Researcher: The starting design is a 79-residue minibinder against a YdhG-like domain-containing protein from Actinomycetes.

The target sequence is: MNPEVQTLLARQSPAVAETAWRAVGLILELYPDAVVTVDGGDIGFGSGTGYRGLVFVLSPHTSWVTLGLANGATLPDPSGLLQGKGKVHRHVKLHTPSDVDRPALRAVMGEALARQA

The starting binder is: MTAAEDLEEDAELIREILEEEPDPGDPTVAFFARLVIRRVAEKHRDSGYREEIERVAEEAADNAREMLERMEETARRLQ

A model of the two together, with the target as the first chain:
């Protein structure tokens, strides 16, 4: 367990922390060798600590958690989950643990990892 | 490298990223901008400028363009 993740999530409201911990669990299930980087308010998951290796970012907010998909723009998104206007990055807002449990989210995250490899 | 030189180098990297991803509130861009700023602050923690550099990330909230501008201003002051 990364103690910086534990410290960050302990500062969140119980509801946001629950959603965030569920999202961390899903990411690490799909991406067990992720290099985890904590920056004050956010958690990065990637092949290293640099920008080009980032795959996922979790950003807790007051009432939701944003899951960033660093290379999300090219992913198939038949359920319309992904938001963002850039050339490369996409994100999704997770308001509850059940938003994390959506099969469509897991599918798009799995595809993100498959394309990274 | 000095703190000013590190901030200038990282500001250039963030500028290049924003040309490709122009939404300064994008979570991935904002995360990376905060990460590089905090790495400079930690690398130079004994310089007397650690907290000033950390404030560049903290006061810009989730806005990478604002972080970039503050990095450039701070780098000029520290030269």
């Amino acid at each position: 367990m990364n103690p910086e993740v534990q410290t960050l999530l302990a500062r969140q409201s119980p509801a946001v922390a629950e959603t965030a911990w569920r999202a961390v669990g899903l990411i690490l299930e799909l991406y067990p060798d992720a290099v985890v980087t904590v920056d004050g308010g956010d958690i990065g998951f990637g092949s290293g600590t640099g920008y080009r290796g980032l795959v996922f970012v979790l950003s807790p907010h007051t009432s939701w958690v944003t899951l960033g998909l660093a290379n999300g723009a090219t992913l198939p998104d038949p359920s319309g989950l992904l938001q963002g206007k850039g050339k490369v990055h996409r994100h999704v807002k997770l308001h509850t643990p059940s938003d994390v449990d959506r099969p469509a989210l897991r599918a798009v995250m799995g595809e993100a990892l498959a394309r990274q490899a | 490298m000095t703190a000013a030189e590190d901030l200038e180098e990282d500001a250039e990297l963030i500028r290049e990223i924003l040309e490709e991803e122009p939404d300064p509130g994008d979570p991935t861009v904002a995360f990376f901008a905060r990460l590089v700023i905090r790495r400079v602050a930690e690398k130079h923690r004994d310089s007397g400028y650690r907290e000033e550099i950390e404030r560049v990330a903290e006061e810009a909230a989730d806005n990478a363009r604002e972080m970039l501008e503050r990095m450039e201003e701070t780098a000029r002051r520290l030269q």

How does it sit?

Modeller: Every structure and outcome here is a computed prediction, with no binding measurement behind it. The binder's second helix lies across the target's strands and neighboring loops. Along it, P27, T28, F31, F32 and L35 rest against the surface, while R34, R38 and R39 meet polar target residues. From the first helix, I17 touches target Y51 and E20 touches target K87. The connecting loop brings E21 and D26 up to the target loop around H89.

Researcher: What does the swap P27L do to the binder?

Modeller: It scores far below the starting design. Binder P27, early in the second helix, lies against target T66 and H91, and with leucine the complex cannot be placed reliably. Proline restricts the backbone and often suits the start of a helix, but the contacts do not show why the swap fails in this sequence.

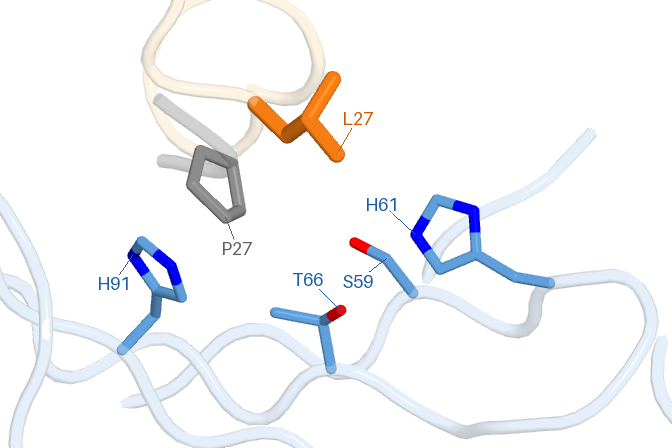
P27L laid onto the earlier design's pose near target S59, H61, T66 and H91, with the old side chain gray, the new one orange and target residues blue. The close-ups each come from a single predicted structure, whose polar contacts are dashed; only those that persist from model to model count as bonds in the text.

Researcher: What about F32T, further along that helix?

Modeller: That is a predicted loss. Binder F32 rests on target G50 and Y51, whereas the threonine variant has no dependable docking. Glycine leaves the backbone exposed for a flat ring to cover, and threonine is probably too small to span it and the tyrosine.

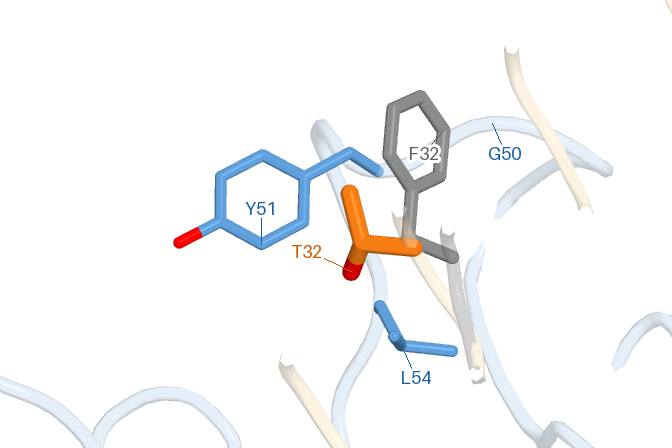
F32T beside target G50, Y51 and L54.

Researcher: And D26Q, in the connecting loop?

Modeller: It ranks lower. Binder D26 touches target H89, and with glutamine the binding mode becomes uncertain. An aspartate just before a helix often stabilizes its first turn, a job that the longer, neutral glutamine may do less well.

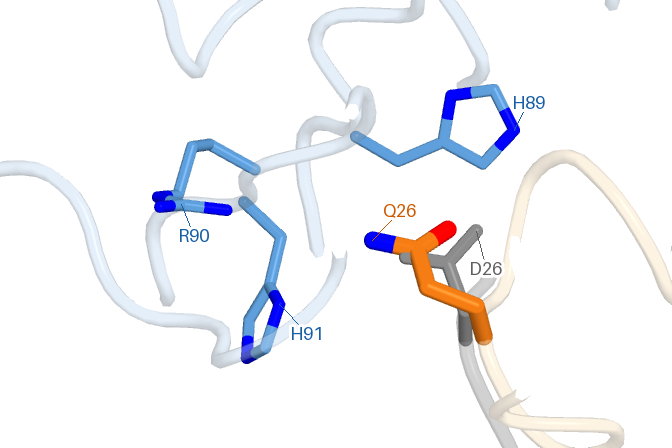
D26Q with target H89, R90 and H91.

Researcher: How does P27S fare?

Modeller: The swap is computed to be unfavorable, and the model cannot settle on a complex. Small, polar serine offers less nonpolar surface than proline to target T66 and H91. That could contribute, though it would not account for the leucine result.

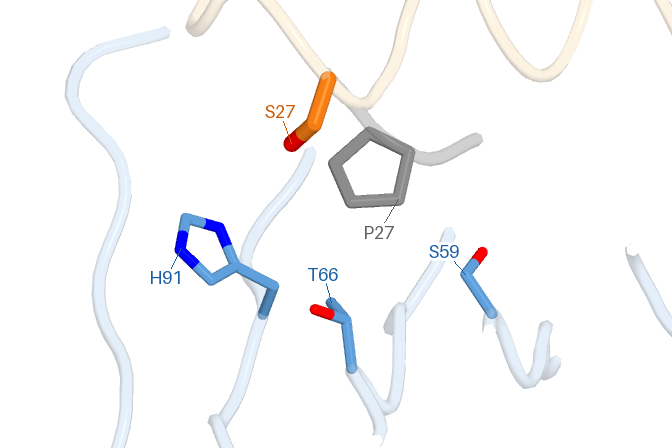
P27S near target S59, T66 and H91.

Researcher: E21D keeps the charge. What happens?

Modeller: It scores below the starting design. Binder E21 nestles against the target loop from G86 to H89 and hydrogen-bonds to the backbone of K87, V88 and H89. Aspartate is one carbon shorter and yields no trustworthy arrangement, which suggests that the carboxylate needs glutamate's reach.

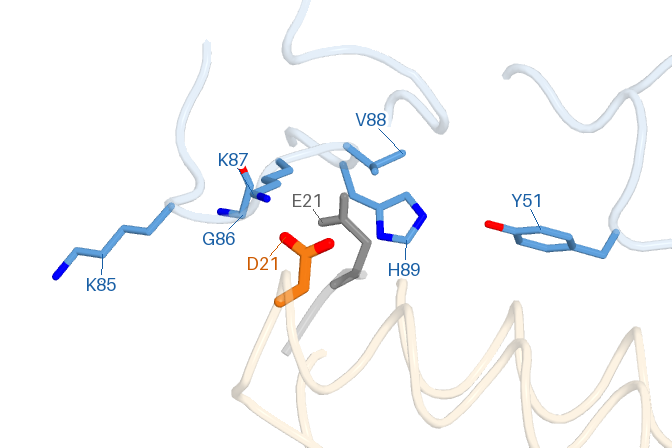
E21D among target Y51, K85, G86, K87, V88 and H89.

Researcher: What about its neighbor, with E20Y?

Modeller: This step gives a predicted loss, with the docking left in doubt. Binder E20, at the end of the first helix, lies against target K87. A flexible acid plausibly suits that positively charged neighborhood better than a bulky neutral ring.

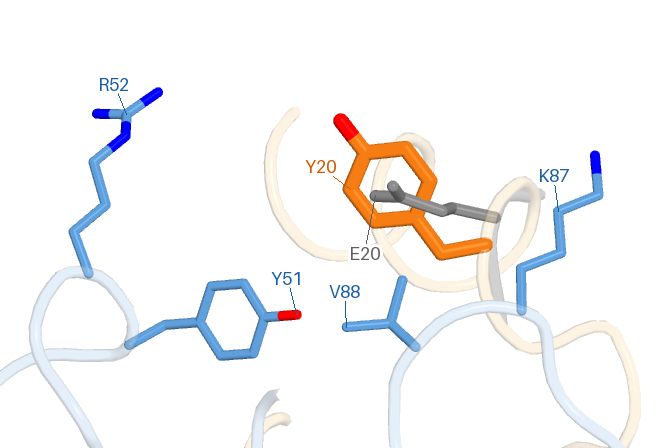
E20Y near target Y51, R52, K87 and V88.

Researcher: What does R34Q do on the second helix?

Modeller: It ranks far lower. Binder R34 forms salt bridges with target D39 and D42. Glutamine can donate hydrogen bonds but is shorter and uncharged, and the variant finds no convincing placement. This acidic patch seems to call for a positive partner.

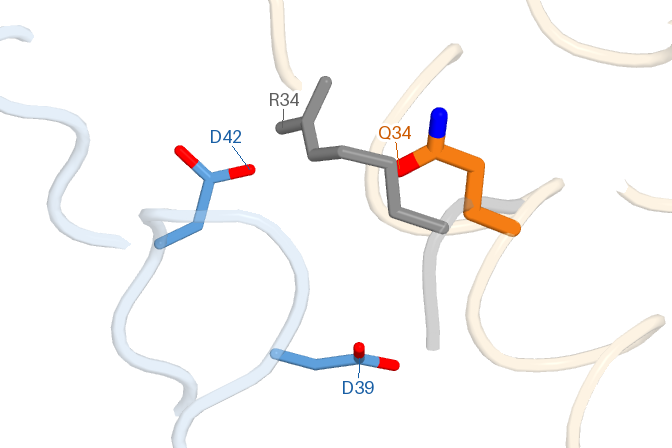
R34Q facing target D39 and D42.

Researcher: And T28I, near the start of that helix?

Modeller: It scores above the starting design. Binder T28 touches target A70 and H89; isoleucine keeps those contacts and also reaches target Y51, V57 and G68. Both side chains branch close to the backbone, but isoleucine trades the hydroxyl for a larger hydrocarbon group, which likely fills this mostly nonpolar spot better. The T28I design becomes the parent sequence, the one that new swaps are made in and compared with.

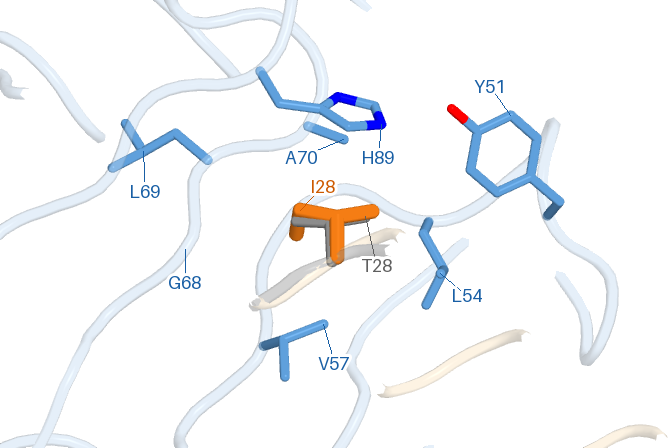
T28I among target Y51, L54, V57, G68, L69, A70 and H89.

Researcher: How does E21R compare with that parent sequence?

Modeller: The predicted loss is large, and no reliable complex emerges. Binder E21 still bonds to the target backbone at K87, V88 and H89 in the parent. Backbone NH groups need an acceptor, so the likely problem is that arginine offers donors instead, and brings positive charge near the target's lysine.

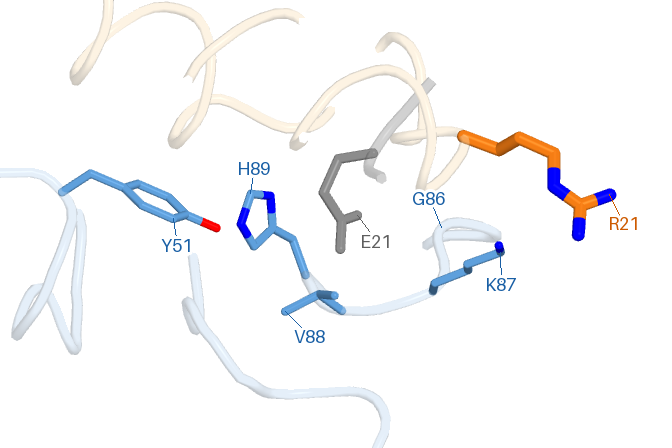
E21R beside target Y51, G86, K87, V88 and H89.

Researcher: What about R34L?

Modeller: It is computed to be strongly unfavorable. In the parent sequence, binder R34 pairs with target D42. Leucine cannot make that salt bridge, and the binder's position becomes unclear. Together with the glutamine result, this points to the charge as the thing that matters.

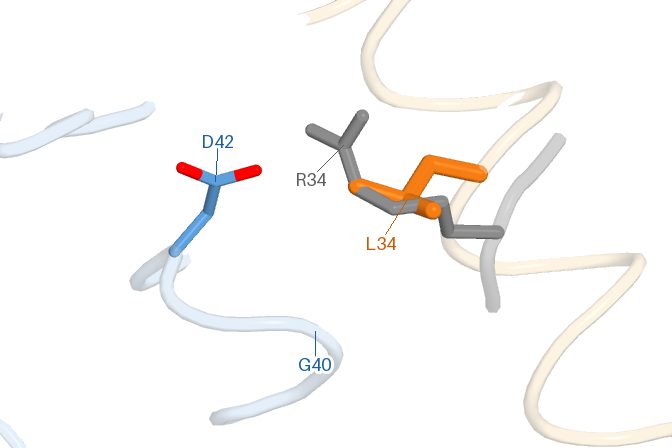
R34L laid onto the earlier design's pose, near target G40 and D42.

Researcher: F31Y adds a hydroxyl to a ring. What is the result?

Modeller: It ranks lower than the parent sequence. Binder F31 sits in the middle of the interface, against target T37, D42, I43, G44, L54 and V57. Tyrosine keeps most of these but loses T37 and I43. Elsewhere, binder E21 loses its hydrogen bond to target H89, binder I28 leaves target Y51, and binder L35 leaves target T37. The hydroxyl may be hard to accommodate, nudging the whole binder out of place.

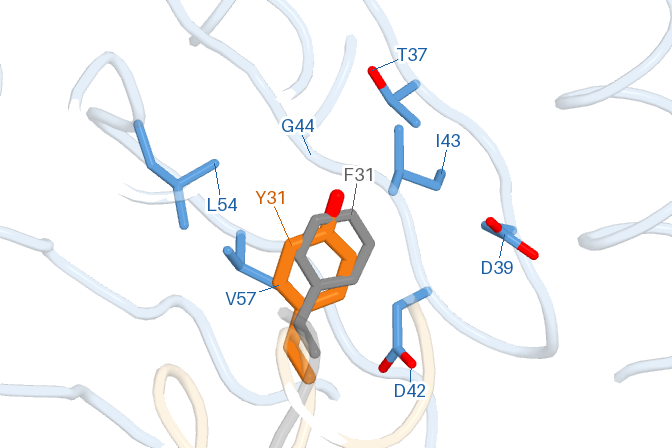
F31Y among target T37, D39, D42, I43, G44, L54 and V57.

Researcher: And E21H?

Modeller: That scores far below the parent sequence. The histidine still touches target V88 and H89 and makes a hydrogen bond to target Y51, but glutamate's bonds to the loop backbone are gone, as are its contacts with target G86 and K87. The new bond apparently cannot replace that grip.

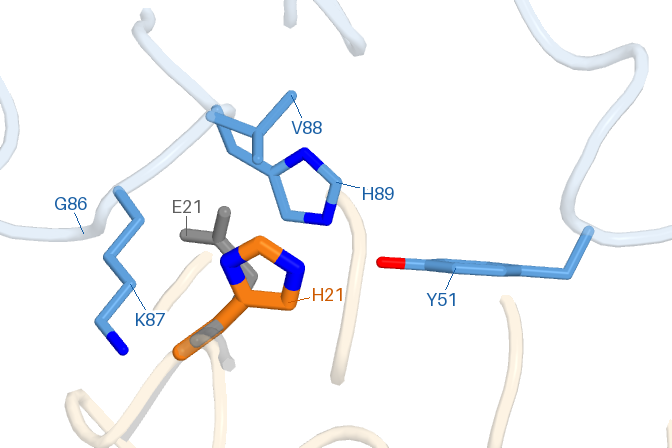
E21H with target Y51, G86, K87, V88 and H89.

Researcher: What does P27L do in the current parent sequence?

Modeller: Here it brings a large predicted gain. Where binder P27 touches target T66 and H91, leucine keeps T66 and lies across the strand residues V57 and S59. Binder E20 also gains a salt bridge to target R52, and binder P22 meets target K87.

The only difference from the earlier P27L variant is isoleucine at binder position 28, so the swap's effect depends on its neighbor. L27 and I28 both touch target V57, and perhaps the isoleucine seats the helix so that the two form one hydrophobic patch. The parent sequence now carries both swaps.

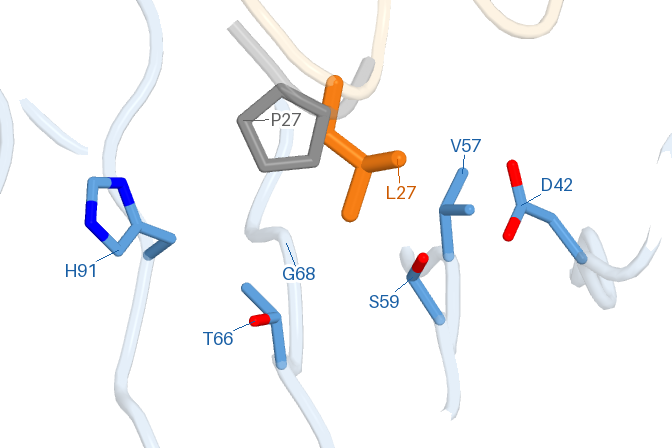
P27L with target D42, V57, S59, T66, G68 and H91.

Researcher: What about E8A, in the first helix?

Modeller: It ranks far lower. Neither glutamate nor alanine at binder position 8 makes lasting contact with the target, so the interface does not explain this. An effect on the binder's own fold or overall charge is possible.

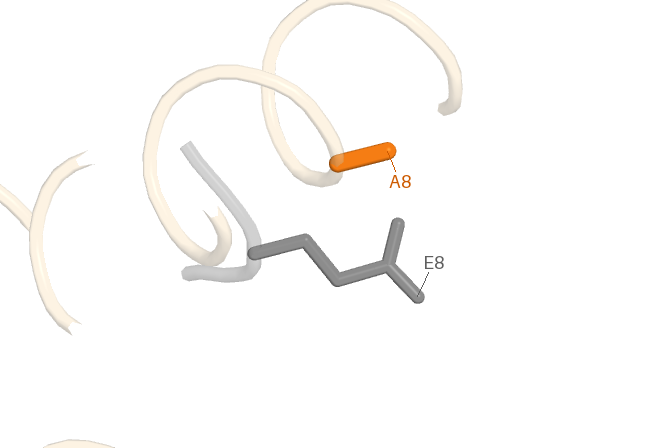
E8A, with the old binder laid onto the new pose and no target residue close enough to draw.

Researcher: And A64L, in the fourth helix?

Modeller: This step is computed to be very unfavorable. Binder A64 stays clear of the target, yet with leucine the complex is no longer well defined. Again the contacts give no reason, though a larger side chain might crowd the binder's own helices.

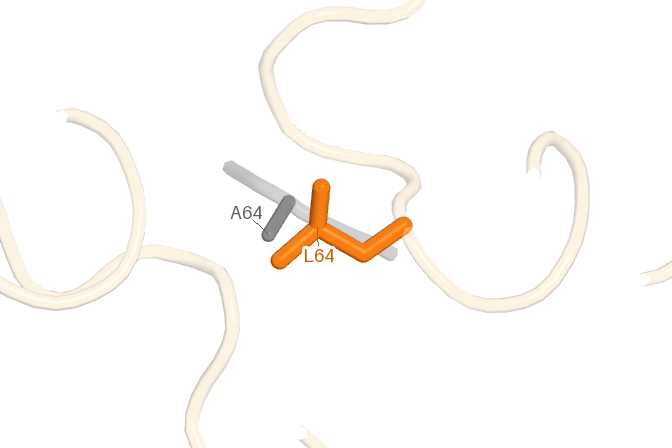
A64L, with no target residue near enough to be shown.

Researcher: How does E21Q fare?

Modeller: It scores far below the parent sequence, with no credible docking. Glutamine has nearly glutamate's length and shape, but replaces the charged carboxylate with a neutral amide. The hydrogen bonds from binder E21 to the target backbone at K87, V88 and H89 therefore seem to need the charge as well as the reach.

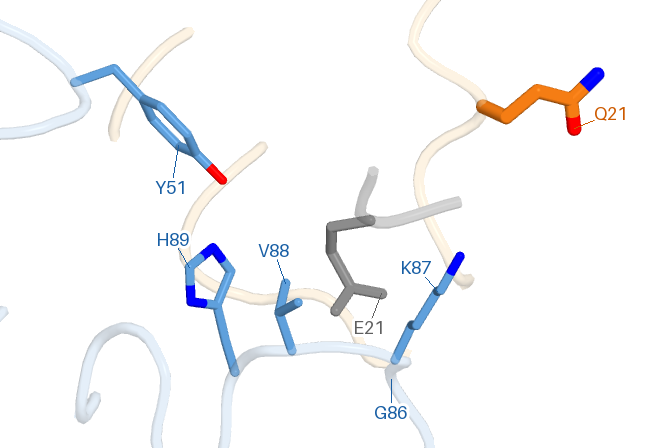
E21Q laid onto the earlier design's pose, beside target Y51, G86, K87, V88 and H89.

Researcher: I17L exchanges one isomer for another. What happens?

Modeller: A large predicted loss follows. Binder I17 leans on target Y51 from the first helix, while leucine does not hold that contact. Binder E21 also loses its hydrogen bond to the backbone of target H89. Isoleucine's branching may be what lets it meet the tyrosine and keep the nearby loop in position.

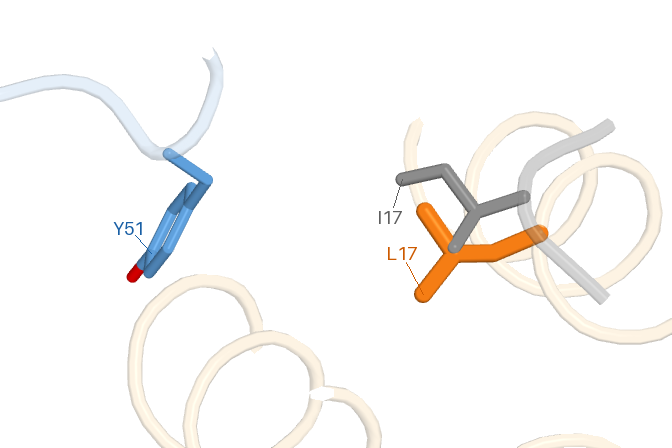
I17L next to target Y51.

Researcher: What does E21I do?

Modeller: The variant ranks far lower, and its placement is unreliable. Isoleucine's side chain cannot hydrogen-bond to the target backbone from K87 to H89. Like the other replacements for binder E21, it suggests that occupying the space is not enough without a well-placed carboxylate.

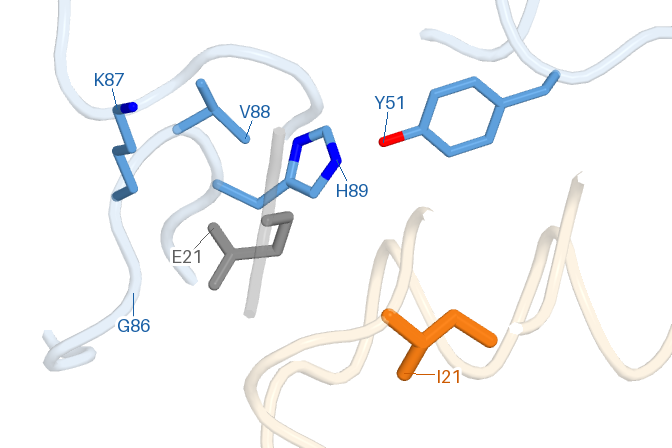
E21I laid onto the earlier design's pose, near target Y51, G86, K87, V88 and H89.

Researcher: And F32I?

Modeller: It is computed to be highly unfavorable. The contacts of binder F32 with target G50 and Y51 give way to an unresolved complex. Isoleucine is hydrophobic, but like threonine it is branched and smaller than phenylalanine, so the broad aromatic face is probably what this site rewards.

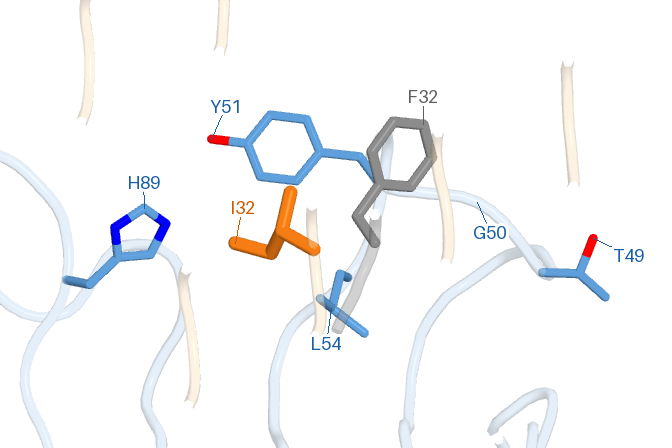
F32I near target T49, G50, Y51, L54 and H89.

Researcher: Which design comes out best overall?

Modeller: The one carrying T28I and P27L. It scores far above the starting design, and its interface is predicted with confidence.

Its sequence is: MTAAEDLEEDAELIREILEEEPDPGDLIVAFFARLVIRRVAEKHRDSGYREEIERVAEEAADNAREMLERMEETARRLQ

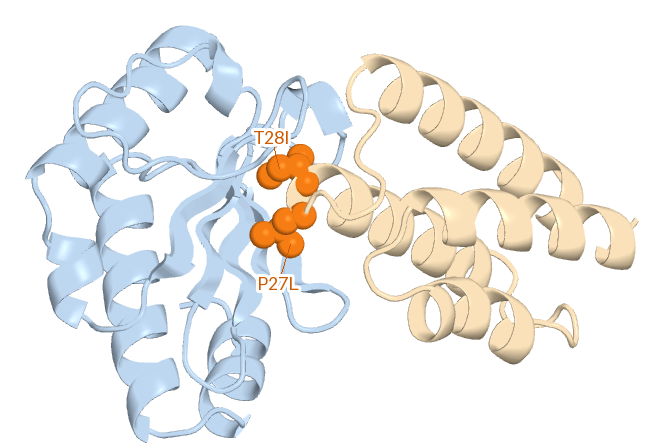
The whole final complex, with the target pale blue, the binder pale orange and the side chains that differ from the start as orange spheres.

Researcher: So what does this target want from a binder?

Modeller: The predictions favor a hydrophobic helix face with charged anchors on either side. Binder L27 and I28 cover the target surface around V57, T66, G68 and A70, with leucine helping only once the isoleucine is present. Binder F31 fits among target G44, L54 and V57, while binder F32 and I17 meet target Y51.

On one side, the predictions favor glutamate at binder position 21, bonded to the target backbone from K87 to H89. It is flanked by binder E20, paired with target R52, and binder D26, against target H89. On the other side, they favor arginine at binder position 34 opposite target D42. Binder L35 and R38 also engage target D39, and binder R39 bonds to target T49, though no swap tests these.

They disfavor shortening, neutralizing or reversing the acid at binder position 21, removing the charge at 20, 26 or 34, adding a hydroxyl at 31, losing the ring at 32, and even changing the branching at 17. Binder positions 8 and 64 are also best left as glutamate and alanine, although neither holds a contact with the target.